The target is a transcription factor zinc-finger domain-containing protein from a Planctomycetota bacterium.

Target sequence, possibly a single domain of the protein: MAKPFLIYVKQCPVCGDGLCRVRVCHDLQRGRLTGCILCDECETVWTDPTLKQKFLRGKVEGTPCCPDCGQSLWEPNSHWADIPEVCLLGWYDSVQIVRKENRDQIV

Starting nanobody, numbered sequentially rather than by an antibody scheme: QVQLQESGGGLVQPGGSLRLSCAASGSISSIYIMGWYRQTPGNQRELVATITSNGRTYYADSLKGRFTISRENAENTVYLQMNSLKPEDTAIYYCKYLERLAPRGFTVYWGQGTQVTVSS

The predicted pose of the binder on its target:
């Protein structure tokens, strides 16, 4: 699915280099999707946009894991949230949304 | 479980109008979002418009003023009114339904798509 927007909470307070972005994973046990926050550089995981509830078991063998189901937070089991998903999670007012202007750069 | 029924697509001349419908049936949540995405061959689906169960709307910037999303309260049906249609609006239009199941848990359903063709 195209990602015409960059959606993030803020610059990562752990590493200072990445953005804390909304990540959606497929919870295969429950048959549903779940949301969390993932830094796109250091891969620190939080359970919500306050960035107060750090997920202490956020990595297994170097792979960031979903707080709810333990699956990898990288494709194919997950994706960066789109705007409707952020809204449904109740996090729309907690994020910055930046539109990408060039269609060829939307991934 | 939710099922989506789309209708209203078809062939129309440039400058014309179409109204798409998407009816959601089954176990409908009190907290949901419905909306429309579109897809052209060789490209990924792009967001067109969404509306929440409490009436908040969002539109892709390129479509402002031409398309209107609305909701029928009693029937869990959303409509996309498309005016001033251009050839670049030609695409398969997909209805999407998202519902919240838990504080961070949700489910997504997609319709099968309806073709909109804008051609002279």
């Amino acid at each position: 699915m195209a990602k015409p927007f960059l959606i993030y909470v803020k610059q990562c307070p752990v590493c200072g280099d990445g953005l804390c972005r909304v990540r959606v994973c497929h919870d295969l046990q429950r048959g549903r999707l779940t949301g969390c926050i993932l830094c796109d550089e250091c891969e620190t995981v939080w359970t919500d946009p306050t960035l107060k509830q750090k997920f202490l078991r956020g990595k297994v063998e170097g792979t960031p894991c979903c707080p709810d189901c333990g699956q990898s937070l990288w494709e194919p089991n997950s994706h960066w949230a789109d705007i409707p998903e952020v809204c449904l999670l109740g996090w729309y007012d907690s994020v910055q949304i930046v539109r990408k202007e060039n269609r060829d750069q939307i991934v | 479980q939710v099922q989506l029924q789309e209708s209203g697509g078809g062939l129309v001349q440039p400058g014309g109008s179409l109204r798409l419908s998407c009816a959601a049936s089954g176990s409908i949540s009190s907290i949901y979002i419905m909306g429309w995405y579109r897809q052209t061959p060789g490209n990924q689906r792009e967001l067109v418009a969404t509306i929440t169960s409490n009436g908040r709307t969002y539109y892709a910037d390129s479509l402002k003023g031409r398309f209107t999303i609305s909701r029928e309260n009693a029937e869990n049906t959303v409509y996309l009114q498309m005016n001033s249609l251009k050839p670049e609006d030609t695409a398969i239009y997909y209805c999407k339904y998202l519902e919240r199941l838990a504080p961070r848990g949700f489910t997504v359903y997609w319709g099968q798509g309806t073709q909109v063709t804008v051609s002279s």

Nothing here was measured experimentally; all structures and effects on binding are computational predictions.

## Round 1: G105T

G105, in the binder's CDR3, only grazed the target strand at R32, L33 and T34. In mutant G105T, predicted target binding was enhanced, and it became the running best.

The threonine settled against target R32, while binder R104 lost its packing against target G35. A small β-branched side chain probably helped by adding contact surface and favoring an extended backbone alongside the target strand.

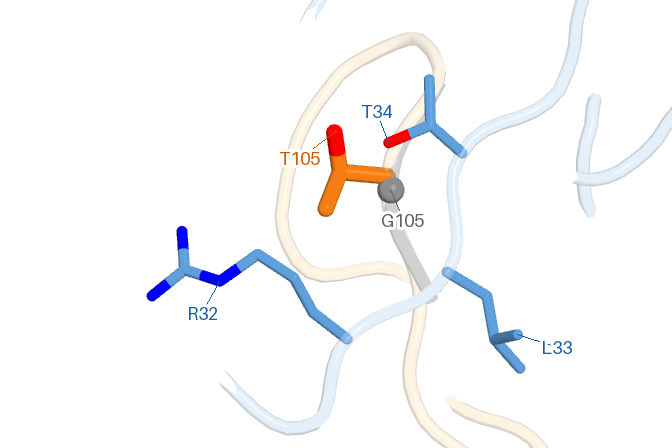
G105T beside target R32, L33 and T34, with the old side chain in gray, the new one in orange and target residues in blue. Each close-up shows one of several predicted models, with close polar atoms joined by dashes; the text counts only contacts that most of the models share.

## Round 2: Y58F

Y58, in CDR2, rested against target F5 and I83. For target binding, Y58F was computed to be strongly favorable, and it was carried forward.

The phenylalanine kept I83, gave up F5 and gained target C87 and Y92. Removing the hydroxyl may have let the ring sit against this largely nonpolar helical surface without burying a polar group.

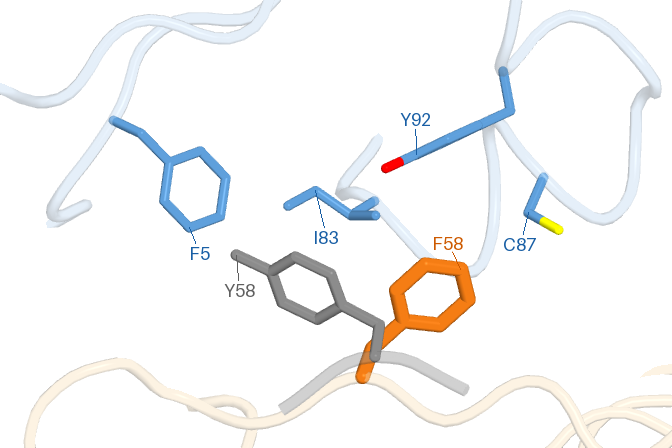
Y58F with target F5, I83, C87 and Y92.

## Round 3: F106R

F106, in CDR3, lay among target V24, L33, E85, L88 and L89, and hydrogen-bonded to L33 backbone to backbone. Engineered into the running best, F106R was predicted to loosen binding severely, and it was dropped.

The variant could not be placed on the target with confidence, so its contacts were unknown. Despite the nearby E85, this pocket between strand and helix is mostly hydrophobic, and burying a charge there was probably costly.

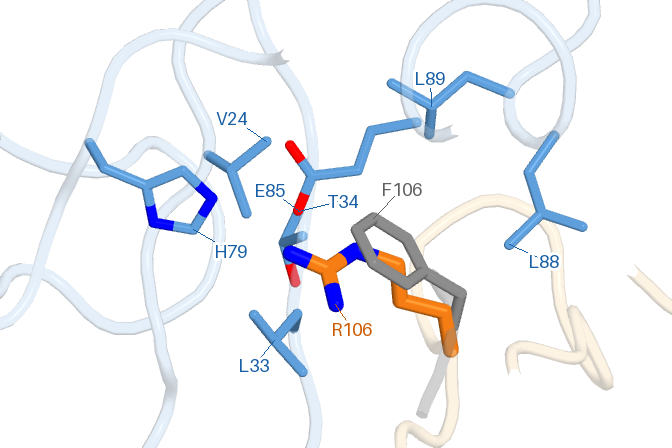
F106R, superimposed on the earlier design's pose, with target V24, L33, E85, L88 and L89.

## Round 4: F58M + R104K + F106K + T107M

F58 lay against target I83, C87 and Y92, and F106 filled the hydrophobic pocket. R104, in CDR3, contacted target T34, T47 and W91, hydrogen-bonded to the G35 backbone and formed a salt bridge with D68. T107 skimmed target G31 and L33. The predicted effect of the four mutations was much weaker binding, and none was kept.

No reliable pose emerged. F106K was a natural suspect, since another positive charge there had produced the same result alone, but the mutations' effects could not be separated.

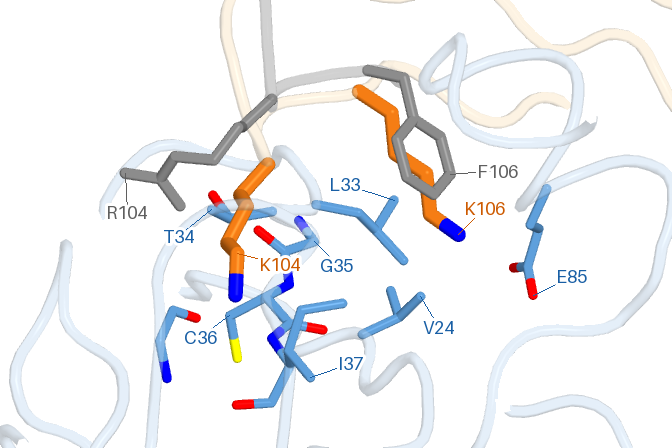
R104K and F106K, superimposed on the earlier design's pose, with target V24, L33, T34, G35 and E85.

## Round 5: E99L

E99, in CDR3, made only glancing contact with target L88. In terms of predicted binding, E99L was a step backward from the running best and was discarded.

The leucine was just as peripheral to L88, so the contacts did not explain the loss. One possibility was that it left a hydrophobic group exposed where a polar one had been comfortable.

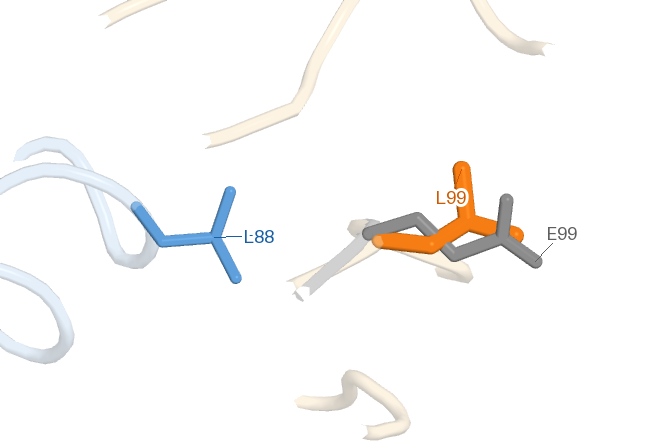
E99L near target L88.

## Round 6: L101V

L101, in CDR3, leaned on target R32. The prediction flagged L101V as probably looser than the running best, and leucine stayed.

The valine made no consistent contact with the target. Leucine can lie along the aliphatic part of an arginine, and valine, one carbon shorter, apparently could not reach it.

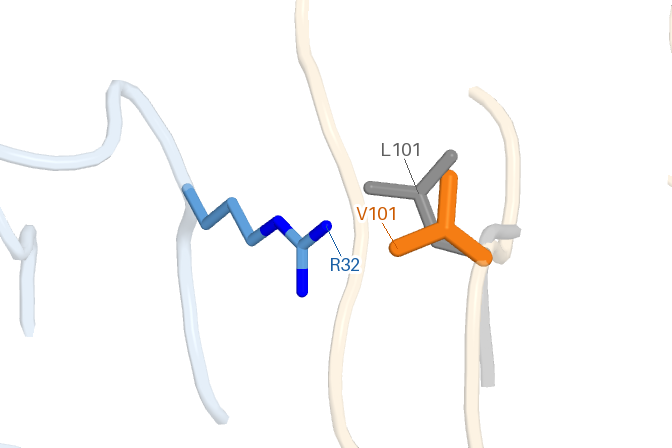
L101V near target R32.

## Round 7: R56L

R56, in CDR2, brushed target C87 and Y92. In mutant R56L, modelled target binding was diminished, and the mutation was not retained.

The leucine grazed only C87, and binder framework residue L47 lost its contact with target P84. Arginine's length may have helped it reach Y92, though contacts this light were thin evidence for a cause.

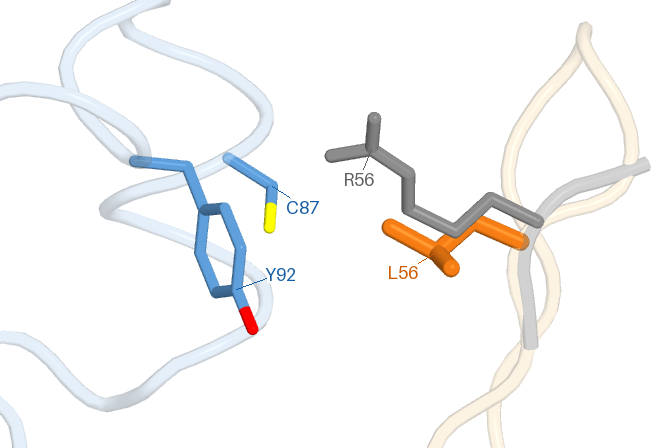
R56L with target C87 and Y92.

## Round 8: F106Q

The ring of F106 sat in the pocket formed by target V24, L33, E85, L88 and L89. F106Q was predicted to be strongly unfavorable for target binding and was rejected.

Once again, the complex could not be modelled with confidence. Glutamine is neutral, so charge alone could not account for the losses at this position. The pocket more likely needed a bulky nonpolar occupant.

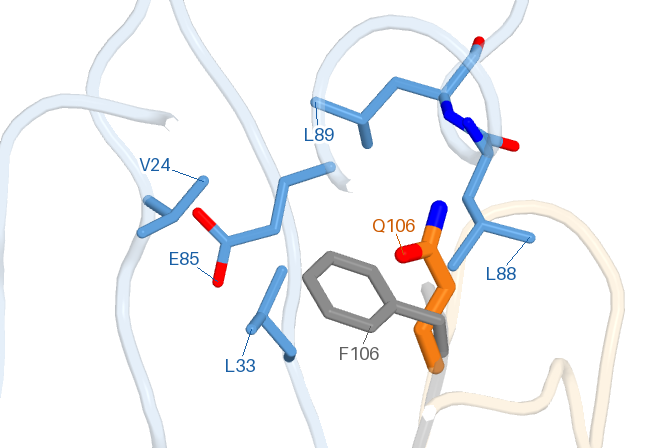
F106Q with target V24, L33, E85, L88 and L89.

## Round 9: E99F

E99 sat at the fringe of the interface, just within reach of target L88. Engineered into the running best, E99F loosened computed binding by a large margin and was set aside.

The ring hardly engaged L88, and binder T107 gained a hydrogen bond to the target G31 backbone. Neither observation explained the drop. As with leucine, extra hydrophobic bulk here found no new surface to cover.

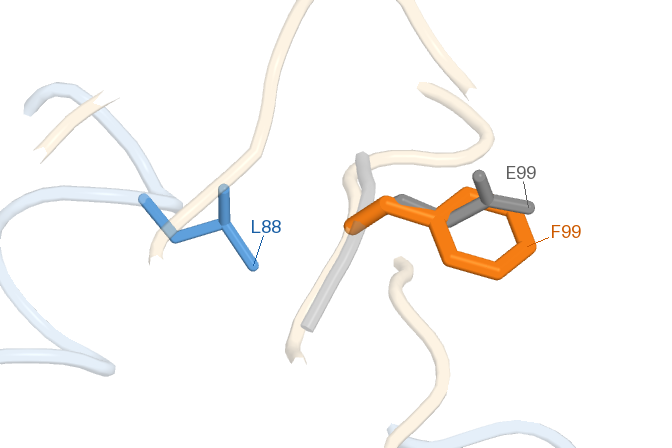
E99F near target L88.

## Round 10: L98I

L98, in CDR3, was in contact with target L88. The computed effect of L98I was much weaker binding, so the running best stood.

The isoleucine still met L88, but binder L47 came away from target P84. Branching next to the backbone may have shifted how the binder sat on the helix, although the visible change was small for so large a predicted loss.

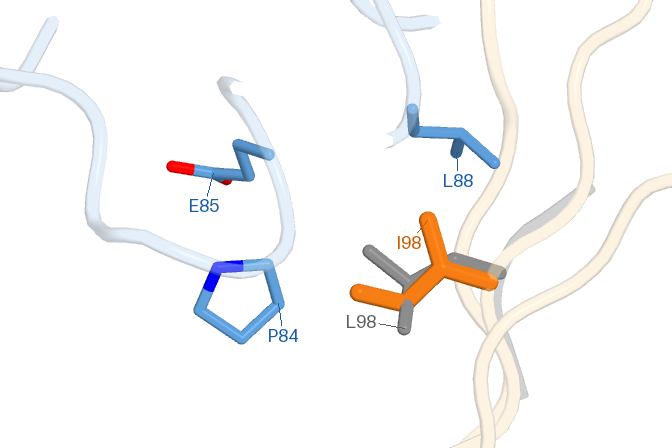
L98I with target P84, E85 and L88.

## Round 11: L101A

L101 lay along target R32. In terms of expected binding, L101A was a long step backward from the running best and was not adopted.

The alanine scarcely reached R32. Binder T105 moved from target R32 to T34, and binder R104 lost its T34 contact and one of its hydrogen bonds to the G35 backbone. Alanine fared worse than valine had, suggesting that bulk at 101 both covered R32 and supported the surrounding loop.

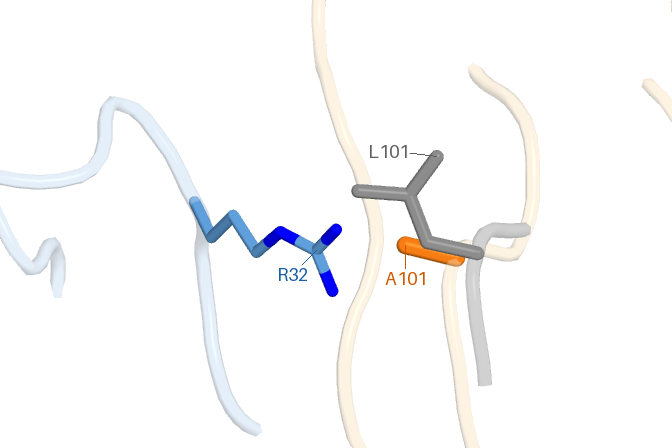
L101A near target R32.

## Round 12: T107Q

T107, in CDR3, lightly touched target G31 and L33. T107Q was flagged in the predictions as probably looser than the running best, and threonine remained.

The glutamine only skimmed target G31 and R32, while binder L98 gained contact with target E85. These shifts offered no clear explanation. Threonine's preference for an extended backbone may have suited this stretch better.

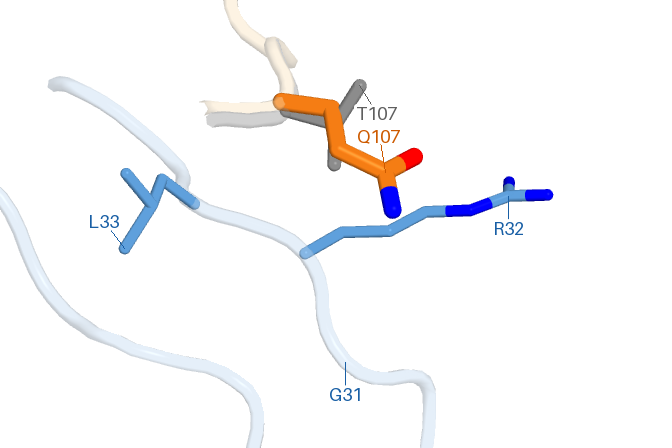
T107Q with target G31, R32 and L33.

## Round 13: I31D + L98M + R104Y + V108A

I31, in CDR1, grazed target L88, and L98 rested on the same residue. R104 contacted target T34, T47 and W91, with hydrogen bonds to G35 and a salt bridge to D68. V108, in CDR3, lay against target L33. In the combined mutant, predicted target binding was enhanced, and all four mutations entered the running best.

M98 spread across target P84, E85 and L88. Y104 kept the backbone-to-backbone bond with G35 and the W91 contact, and in place of the D68 salt bridge it lay against target D48 and hydrogen-bonded to it. D31 had no lasting target contact, and A108 only brushed L33. Elsewhere, binder K96 formed a salt bridge with target E85, T107 hydrogen-bonded to the target G31 backbone, and T105 shifted from target R32 to T34.

Methionine's flexible chain could have fitted the helix more closely, and tyrosine offered a ring for W91 and a hydroxyl for D48. Both were plausible contributors, but no mutation in this set was tested alone.

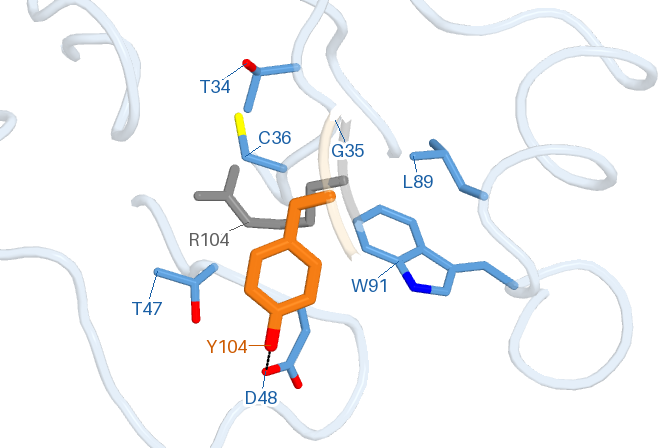
R104Y with target T34, G35, T47, D48 and W91.

## Round 14: T50S

T50, in CDR2, sat against target P84. T50S had essentially no computed effect on target binding, and the running best was unchanged.

The serine maintained the P84 contact, suggesting that threonine's methyl group contributed little.

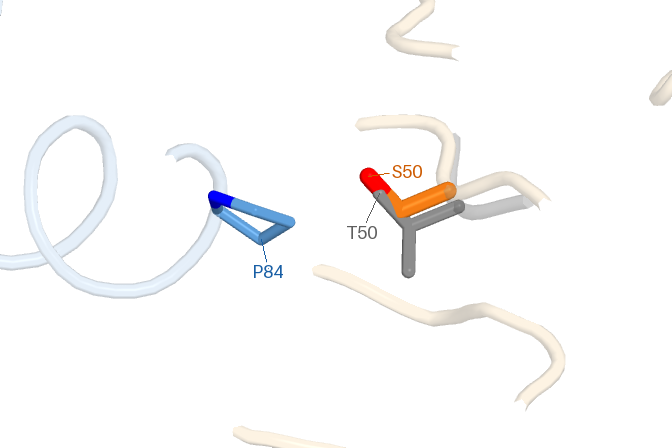
T50S beside target P84.

## Round 15: F106M

F106 still contacted target V24, L33, E85, L88 and L89, with its backbone bonded to L33. Engineered into the running best, F106M was predicted to loosen binding, and it was not carried forward.

The methionine preserved the backbone bond and the contacts with L33, E85, L88 and L89, but missed V24. A nonpolar chain thus held a pose where the polar replacements in the earlier background had not, yet probably filled the pocket less completely than the ring.

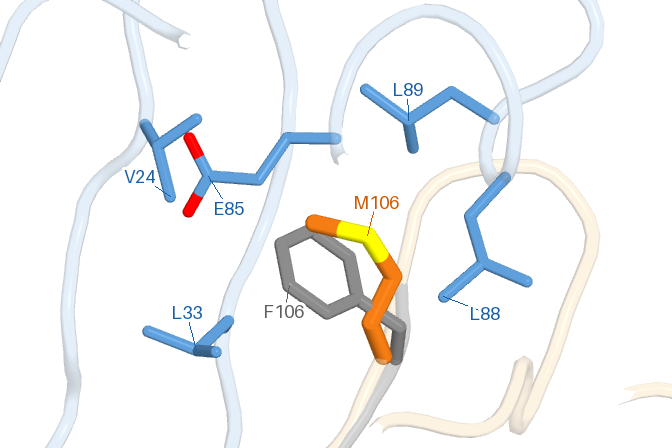
F106M with target V24, L33, E85, L88 and L89.

## Round 16: I33V + Y104E + F106L + T107S

Binder I33, in CDR1, contacted target P84 and L88. Y104 engaged target G35, D48 and W91, F106 occupied its pocket, and T107 hydrogen-bonded to the target G31 backbone. The predicted effect of this combination was weaker binding, and it was dropped.

V33 kept L88 but lost P84. E104 retained G35 and W91 while bringing its negative charge close to D48. L106, like methionine, fell short of V24, and S107 lost the G31 hydrogen bond. Binder M98 also lost target L88, and T105 returned from target T34 to R32. Charge repulsion and thinner packing could both have contributed, in unknown shares.

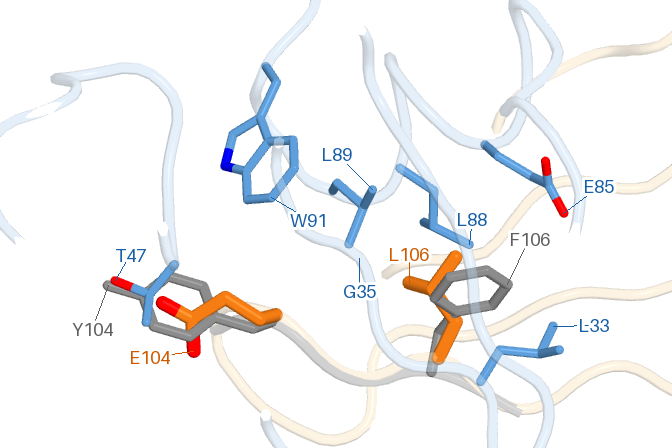
F106L and Y104E with target L33, G35, E85, L88, L89 and W91.

## Round 17: T50V + R56L + F58V + E99N

T50 contacted target P84, R56 now lay against target Y92, and F58 covered target I83, C87 and Y92. E99 remained marginal to target L88. In terms of predicted binding, the set was neither a gain nor a loss relative to the running best, which stayed in place.

V50 kept P84, L56 drifted off the target, V58 only grazed I83 and C87, and N99 brushed L88. Binder K96 lost its salt bridge to target E85, and T107 exchanged its G31 hydrogen bond for contact with target R32. The contacts did not explain the neutral result, especially as R56L alone had been unfavorable earlier. Compensation was possible, and a ring at 58 was apparently dispensable in this combination.

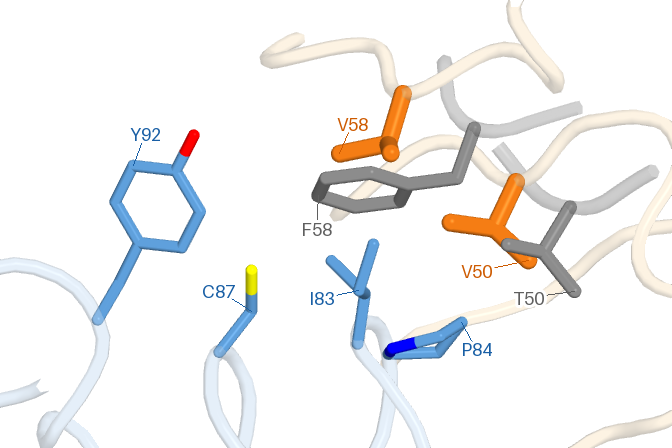
F58V and T50V with target I83, P84, C87 and Y92.

## The final design

The overall best came from round 13 and carried I31D + Y58F + L98M + R104Y + G105T + V108A. Its interface was modelled with confidence, and its predicted binding was far better than that of the starting nanobody.

Final sequence: QVQLQESGGGLVQPGGSLRLSCAASGSISSDYIMGWYRQTPGNQRELVATITSNGRTFYADSLKGRFTISRENAENTVYLQMNSLKPEDTAIYYCKYMERLAPYTFTAYWGQGTQVTVSS

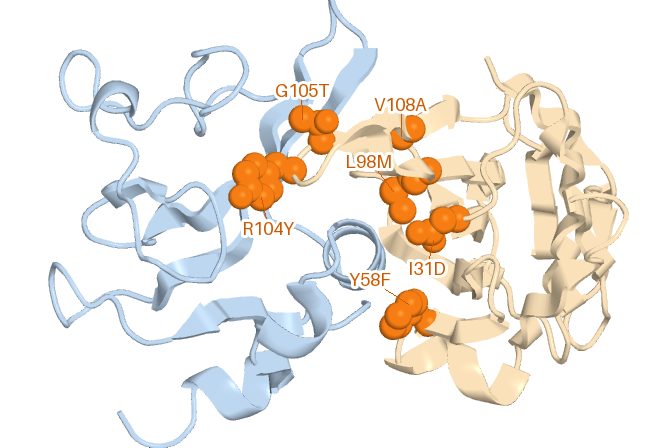
The whole final complex, with the target in pale blue, the binder in pale orange and side chains that differ from the start as orange spheres.

## What the predictions favor

The predictions favored a CDR3 running along the target strand from G31 to G35, with backbone hydrogen bonds from binder positions 104 and 106. The clearest requirement was a large hydrophobic side chain at 106, in the pocket lined by target V24, L33, L88 and L89. Phenylalanine was the best tried, and the only one seen to reach V24. Around it, the models preferred threonine at 105 and 107 and a side chain as long as leucine at 101, against target R32. Position 104 accommodated arginine or tyrosine beside target W91, each with an acidic partner nearby.

On the target's helical face, phenylalanine was favored over tyrosine at binder position 58, against target I83, C87 and Y92. Leucine or methionine suited 98, and position 50 tolerated small side chains against target P84. Binder I33 and L47 added hydrophobic contact, while the final model paired binder Y37, K96 and D61 with target D82, E85 and R99, respectively. Of these supporting residues, only I33 was varied, and never alone.

The predictions argued against polar or charged residues at binder position 106, shorter side chains at 101, isoleucine at 98, bulky hydrophobes at 99, and the single changes R56L and T107Q. An acidic residue at 104, next to target D48, also looked unpromising, though it was tried only in combination.